The target is a single Cache domain-containing protein from Legionella israelensis.

Target sequence: MITNPLNKILFLILAVSFCLNAYGFDEETIKNSQLAVKMADNAISYYNQHGFKKTVAKINNNEPPFKVNEYTYTTLMNDHGIMLAHPAKPYLRNINLLKFYHTDPQGKKFIEKILYVAKKGGKWVHYHYRKPESKNHRKTHPKYIHPRILYIKPIPGTHLFFTVGFLTTAIH

Starting minibinder: SSGLKMAVDLLEQAMKEIPLKYGSVIAELLKTVILQAEVFEPEDDEEQEEIDRDIERAQKLLASLEAAIAKEEAADQ

Predicted starting complex, target first:
């Protein structure tokens, strides 16, 4: 019989936490990632219960369960790159984002990555904050000011998927 | 990603040493490690491949652990 199983469990929790913290993860990033996954699951449940029209309306009004704080949000897209619902950018609603960004190669590549990840069943898409050392047009575009991480969750049996976004606040 | 590999190594060893009745704690730690690895942005394709291997290994450990827990619960009926 193992004489100290609870002490071994405590040590394991601390050791794993230390390994992840030494690697550069922090508790806030863990909580935000878990929150995004939960928000996506709640979004799926809402869609299944209430249907497309009510889901779009609730997202566009930035209402729970699609909003939990000022740094997170939910959108609805289809697998052709159409933004079907957006809480903050009404000018993108029902717009094909591949066409919208046709003269912005970095924006277009971001949408293509979202679509690729959605086709693969999710999950995470990263978007880099680009330094403006050689080009100044990126300083004025709000999407390039901060790092962005999206959680992609396809709606089973449809051509639709949710995106749940949050800003990472890596201080170091 | 030595921190990620080390975390998975620790959890693999714990599965051998800690009684199965505490297996759900190990399973939750594996899920946390997998989530963190999936969220982490690699610097290049080589680091991405290392992370993917660590994720795959952690996922296999988790699946094995969950199967063992389910078998133990079924035997108690």
């Amino acid at each position: 019989m193992i004489t100290n199983p609870l002490n071994k469990i405590l040590f394991l929790i601390l050791a794993v936490s230390f390994c992840l913290n030494a690697y550069g993860f922090d508790e806030e990033t863990i909580k935000n990632s878990q929150l995004a996954v939960k928000m996506a699951d709640n979004a799926i449940s809402y869609y299944n219960q209430h249907g497309f029209k009510k889901t779009v309306a609730k997202i566009n009004n930035n209402e729970p369960p699609f909003k939990v704080n000022e740094y997170t949000y939910t959108t609805l897209m289809n697998d052709h790159g159409i933004m079907l619902a957006h809480p903050a950018k009404p000018y993108l609603r029902n717009i094909n984002l591949l066409k919208f960004y046709h003269t912005d190669p970095q924006g277009k590549k971001f949408i293509e990555k979202i679509l690729y990840v959605a086709k693969k069943g999710g999950k995470w898409v990263h978007y880099h904050y680009r330094k403006p050392e050689s080009k100044n047009h990126r300083k004025t575009h709000p999407k390039y000011i901060h790092p962005r991480i999206l959680y992609i969750k396809p709606i089973p049996g449809t051509h639709l998927f949710f995106t749940v976004g949050f800003l990472t606040t890596a201080i170091h | 990603s030595s921190g990620l590999k080390m975390a998975v190594d620790l959890l693999e060893q714990a599965m051998k040493e800690i009684p199965l009745k505490y297996g759900s704690v190990i399973a939750e730690l594996l899920k946390t490690v997998i989530l963190q690895a999936e969220v982490f942005e690699p610097e290049d394709d080589e680091e991405q491949e290392e992370i993917d291997r660590d994720i795959e290994r952690a996922q296999k450990l988790l699946a094995s652990l969950e199967a063992a827990i389910a078998k133990e619960e079924a035997a108690d009926q």

Every structure and binding effect described here was predicted by computation, and none was measured.

The first mutant paired A7L with L29M. In the starting design, our initial reference, A7 grazed the target's V16 and C19, while L29 rested on its L12 and I13. The predicted verdict was destabilizing for binding. L7 pressed against target V16, C19 and L20, and M29 kept leucine's partners, but the binder's M6 lost target C19. The extra bulk may have nudged helix 1 aside.

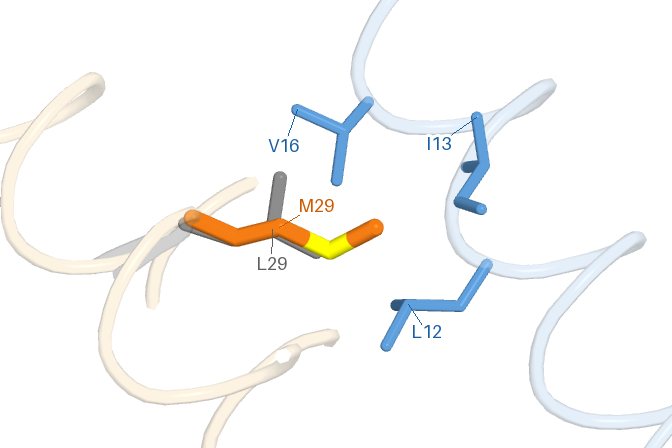
L29M beside target L12, I13 and V16, with the old side chain gray, the new one orange and target residues blue. Here and below, any dashes link polar atoms that lie close in one sampled model; the text counts only contacts that most of the models share.

Next came L4I and V39I. L4 brushed the target's Y23, and V39 lay against its W124, with a backbone hydrogen bond to its H126. The pair seemed inconsequential for predicted binding, so the reference stayed. I4 lost its light contact, while I39 kept valine's interactions and added target F25, S33 and I149. The site apparently had room for a slightly larger branched hydrocarbon.

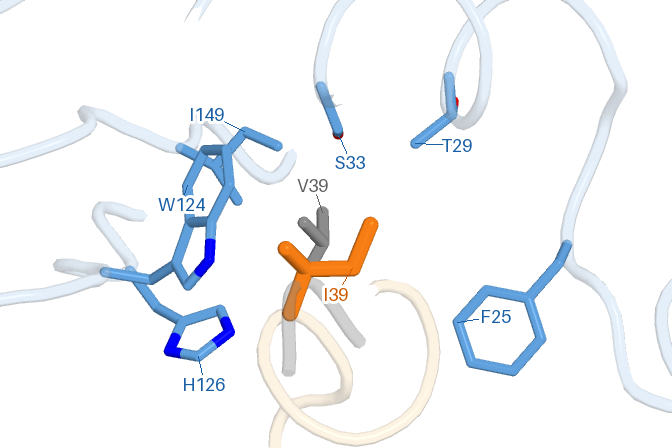
V39I among target F25, S33, W124, H126 and I149.

A14P, I18M and V39Q changed residues that touched the target's L12, its K8 and I9, and its W124 and H126, respectively. This mutant was flagged as probably far looser than the reference. It could not be placed reliably on the target, leaving only general chemistry as a guide: proline disrupts helices, and glutamine brings a polar group to a greasy site.

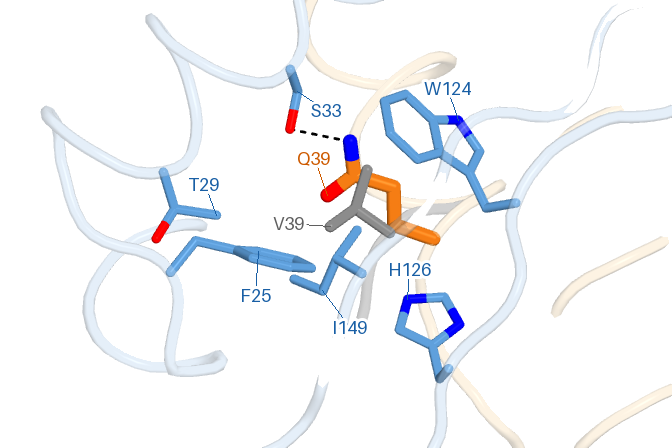
V39Q with target F25, W124, H126 and I149.

S1L and P19L followed. S1 skimmed the target's Y23, and P19 sat in a loop against its P5. After these swaps, predicted affinity was far lower, and the binding geometry was uncertain. Proline's rigidity may have held the loop in shape, though its effect was not separated from that of S1L.

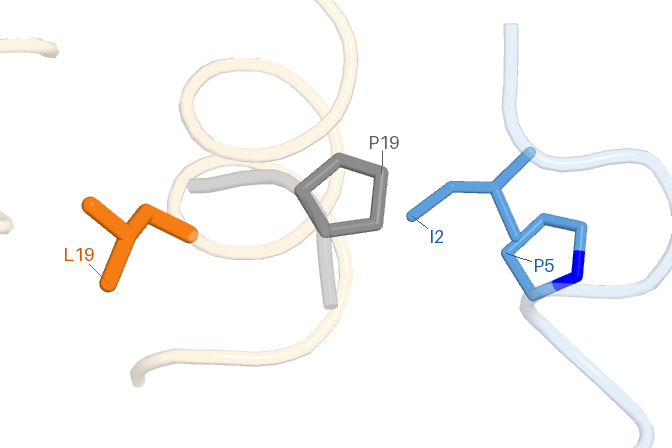
P19L near target I2 and P5, with the mutant overlaid on the reference's pose.

Another mutant combined E17L, V39Y and E47Y. E17 just reached the target's K8, V39 met its W124 and H126, and E47 had no lasting partner. This binder was predicted to engage far less tightly than the reference, with no dependable placement. Tyrosine may have been too large for a site that accepted isoleucine.

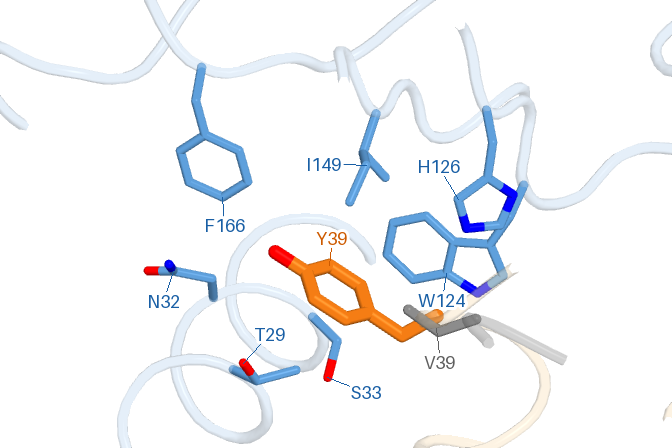
V39Y with target S33, W124, H126, I149 and F166.

E38N and E41K replaced two acids. E38 formed a salt bridge with the target's K123, while E41 leaned on its H126 and hydrogen-bonded to its H128. The computed verdict was destabilizing. The modelled complex was too uncertain to read, but neutral asparagine cannot form a salt bridge, and a lysine might be unwelcome near this basic patch.

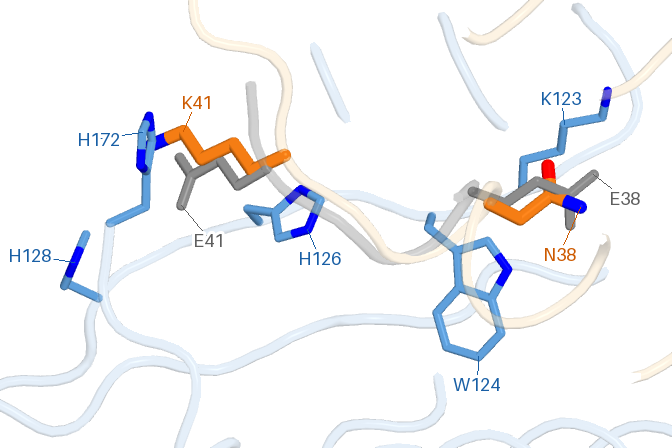
E38N and E41K near target K123, H126 and H128.

Then came Q36A and P42A. Q36 lay against the target's F25 and I30, and P42 made no consistent contact. The swaps appeared favorable to predicted binding, and this mutant became the reference. A36 kept target F25, while the binder's T32 picked up target I30 and its E38 settled against target K123, although E41 lost its hydrogen bond. A smaller residue at 36 may have let helix 2 sit closer, or removing proline may have relaxed the following loop.

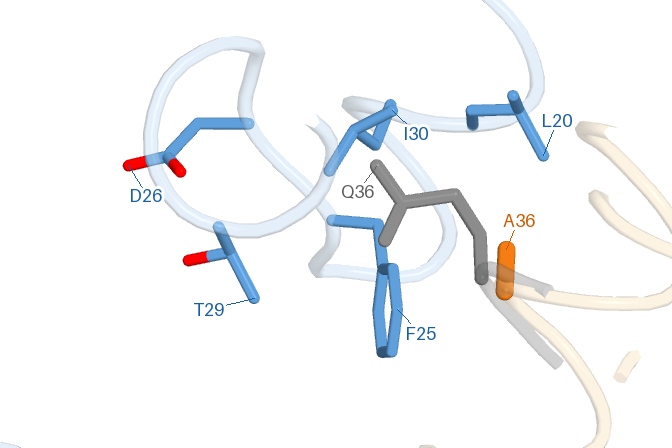
Q36A beside target L20, F25 and I30.

L4V, L29F and E43Q were tried together. L4 now rested on the target's Y23, L29 met its L12 and I13, and E43 had no regular partner. The prediction flagged this mutant as looser than the reference. V4 no longer reached Y23, F29 traded target L12 for V16, and the binder's V33 lost target L20. As with methionine, the replacement at 29 may have fitted less neatly than leucine.

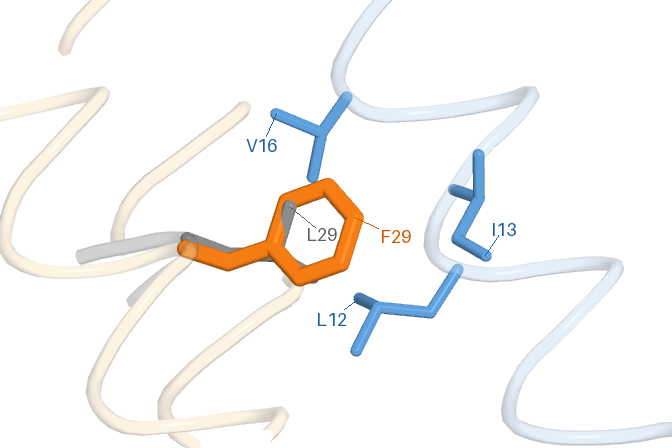
L29F against target L12, I13 and V16.

Y22V and E41S shortened two side chains. Y22 covered the target's P5, L6 and I9, and E41 touched its H126. Afterward, predicted affinity was about the same, and the reference stood. V22 kept only I9, and S41 merely grazed H126. New contacts, including binder V25 with target I13 and binder L35 with target F25, may have offset the losses.

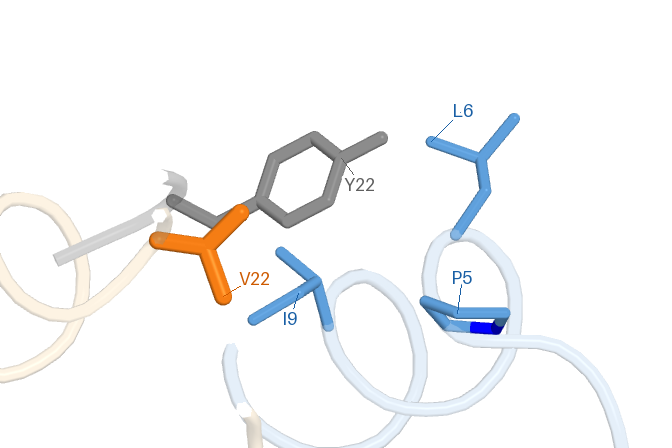
Y22V beside target P5, L6 and I9.

The next mutant carried P19H and A36R, where P19 had touched the target's P5 and A36 its F25. It was expected to bind less tightly than the reference. R36 reached target L20 and I30 and formed a salt bridge with target E27. However, H19 let go of P5, binder I18 lost target K8, and binder T32 lost target I30. The new charge pair apparently could not make up for the disturbed packing.

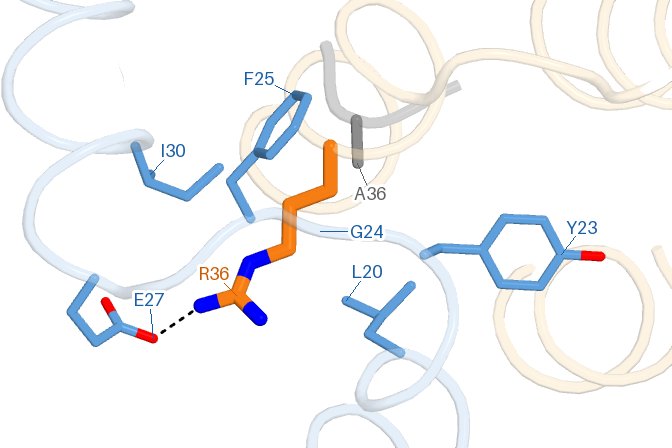
A36R among target L20, F25, E27 and I30.

F40M was then combined with E41S. F40 sat against the target's Y23 and F25, and E41 against its H126. The predicted verdict was stabilizing, making this the new reference. M40 kept both aromatic partners and added target G24 and H172, while S41 only brushed H126. The binder's V25, L35 and A36 gained target I13, F25 and Y23, respectively. Since E41S had appeared in a neutral mutant, flexible methionine was the likelier contributor, perhaps by fitting around the rings better than rigid phenylalanine.

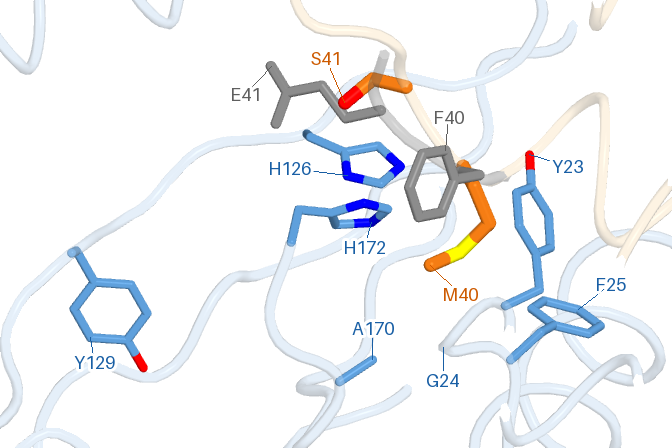
F40M and E41S with target Y23, G24, F25, H126 and H172.

L10F and A36F introduced aromatic rings. L10 touched the target's A15, and A36 its Y23 and F25. The combination looked unfavorable to predicted binding. F10 added target F11 and C19, and F36 added target L20, but the binder's V25 and L35 lost the contacts they had just gained. The rings may have propped helix 2 away from the surface.

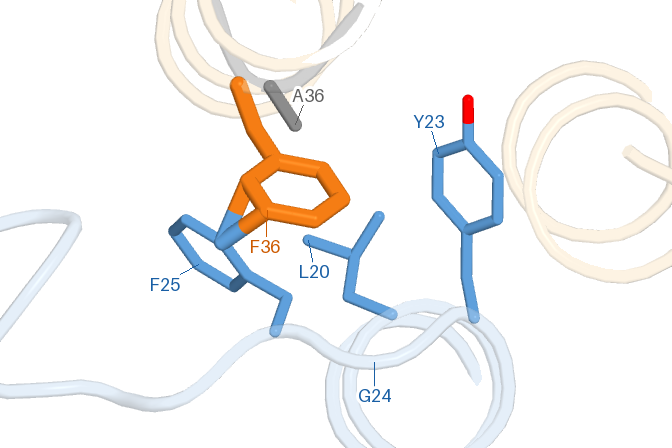
A36F beside target L20, Y23 and F25.

A14G and A36H replaced alanines that met the target's L12 and its Y23 and F25, respectively. This mutant was flagged as probably far looser than the reference. G14 hardly reached L12, H36 exchanged target Y23 for L20 and I30, and the binder's L4, V25 and T32 all lost contacts. Glycine likely gave up packing and helix stability, while histidine may have crowded its site.

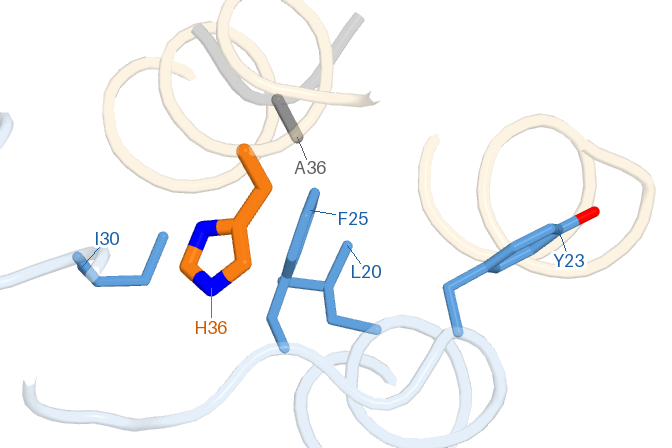
A36H among target L20, Y23, F25 and I30.

V25I, E43D and E46D were all conservative swaps. V25 touched the target's I13, and neither glutamate had a persistent partner. With these in place, predicted affinity was higher, and the mutant became the reference. I25 shifted to target I9, D43 formed a salt bridge with target K113, and D46 stayed off the interface. The binder's A42 also settled onto target W124 and H126. The shorter acid at 43 may have anchored that loop, though no swap was tested alone.

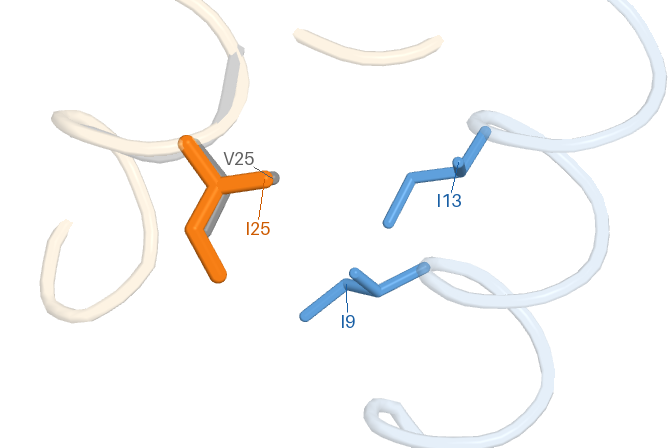
V25I beside target I9 and I13.

E17N, A36E and E38M came next. E17 skimmed the target's K8, A36 met its Y23 and F25, and E38 paired with its K123. The resulting binder was predicted to hold far less tightly than the reference, and no trustworthy arrangement emerged. Putting a charge against aromatic rings while removing a salt bridge was a plausible cause.

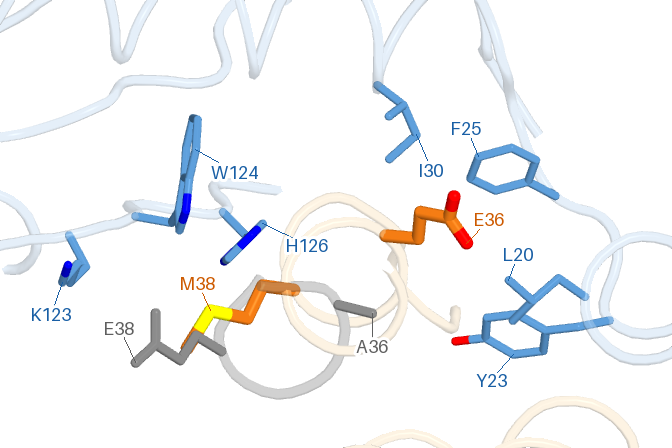
A36E and E38M with target Y23, F25, K123 and W124.

Y22E was paired with A74E. Y22 spanned the target's P5, L6 and I9, while A74, in helix 3, lay off the interface. The computed verdict was destabilizing for binding. E22 retained only I9, E74 found no partner, and binder A42 lost target H126. Valine had been tolerated with the same reduced contact, so a charge on this hydrophobic patch may have mattered more than the missing ring.

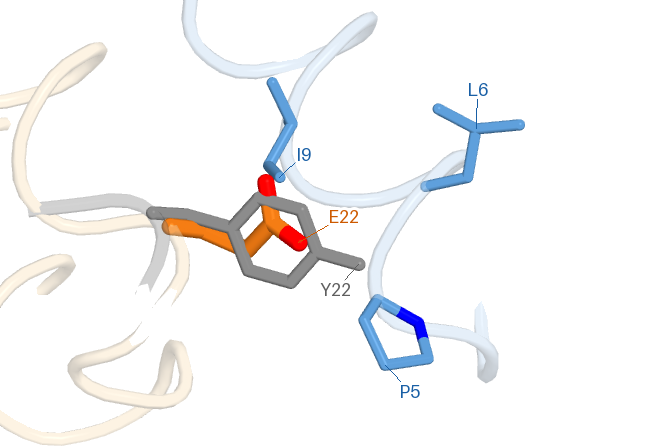
Y22E beside target P5, L6 and I9.

Y22E was also tried with Q59E, at another helix 3 position without target contacts. This pair too seemed unfavorable to predicted binding. E22 again held only target I9, E59 stayed clear, and the binder's P19, L35 and M40 each lost a contact. The similar result with a different companion swap pointed to Y22E as the likely cause.

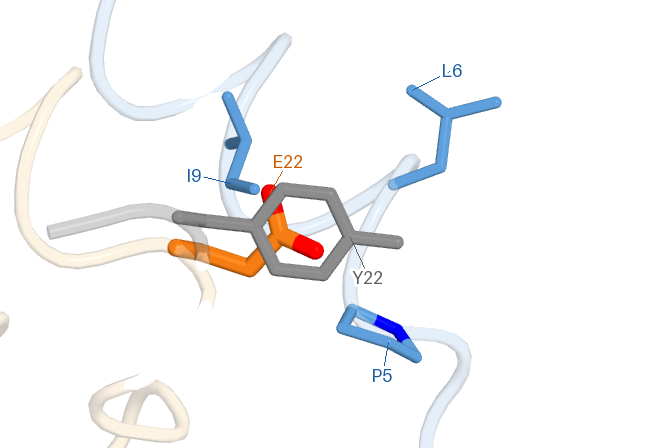
Y22E with target P5, L6 and I9.

The best design carried Q36A, P42A, F40M, E41S, V25I, E43D and E46D. It was predicted to bind far better than the start, with a confidently modelled interface.

Final minibinder: SSGLKMAVDLLEQAMKEIPLKYGSIIAELLKTVILAAEVMSADDDDEQEEIDRDIERAQKLLASLEAAIAKEEAADQ

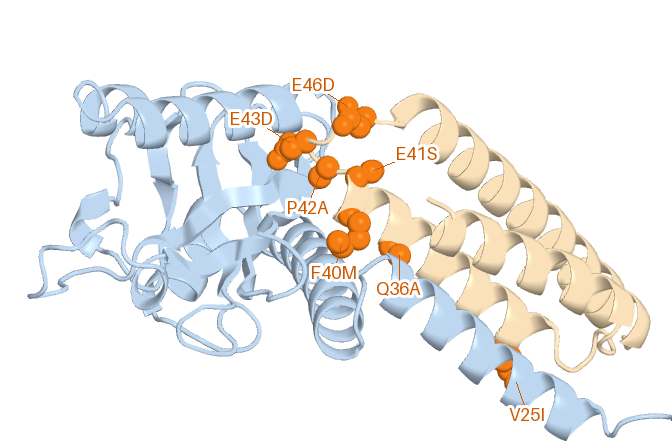
The final complex, with the target pale blue, the binder pale orange and changed side chains as orange spheres.

For this target, the predictions favor a mostly hydrophobic binder face along the helix running from target P5 to Y23. Binder L10, L11, A14, I18, P19, Y22, I25, L29 and V33 supply most of it. Around target Y23, F25 and W124, they favor leucine at binder position 35, a small alanine at 36, valine or isoleucine at 39 and a flexible methionine at 40. Binder backbone at 39 and 42 hydrogen-bonds to target H126, and acids at 38 and 43 pair with target K123 and K113.

The clearest things to avoid are a charge at binder position 22 and large side chains at 36, even ones that add contacts. Because swaps came in groups, the other cautions are more tentative: proline or glycine at 14, replacing P19 or L29, losing the acid at 38, and polar or aromatic residues at 39.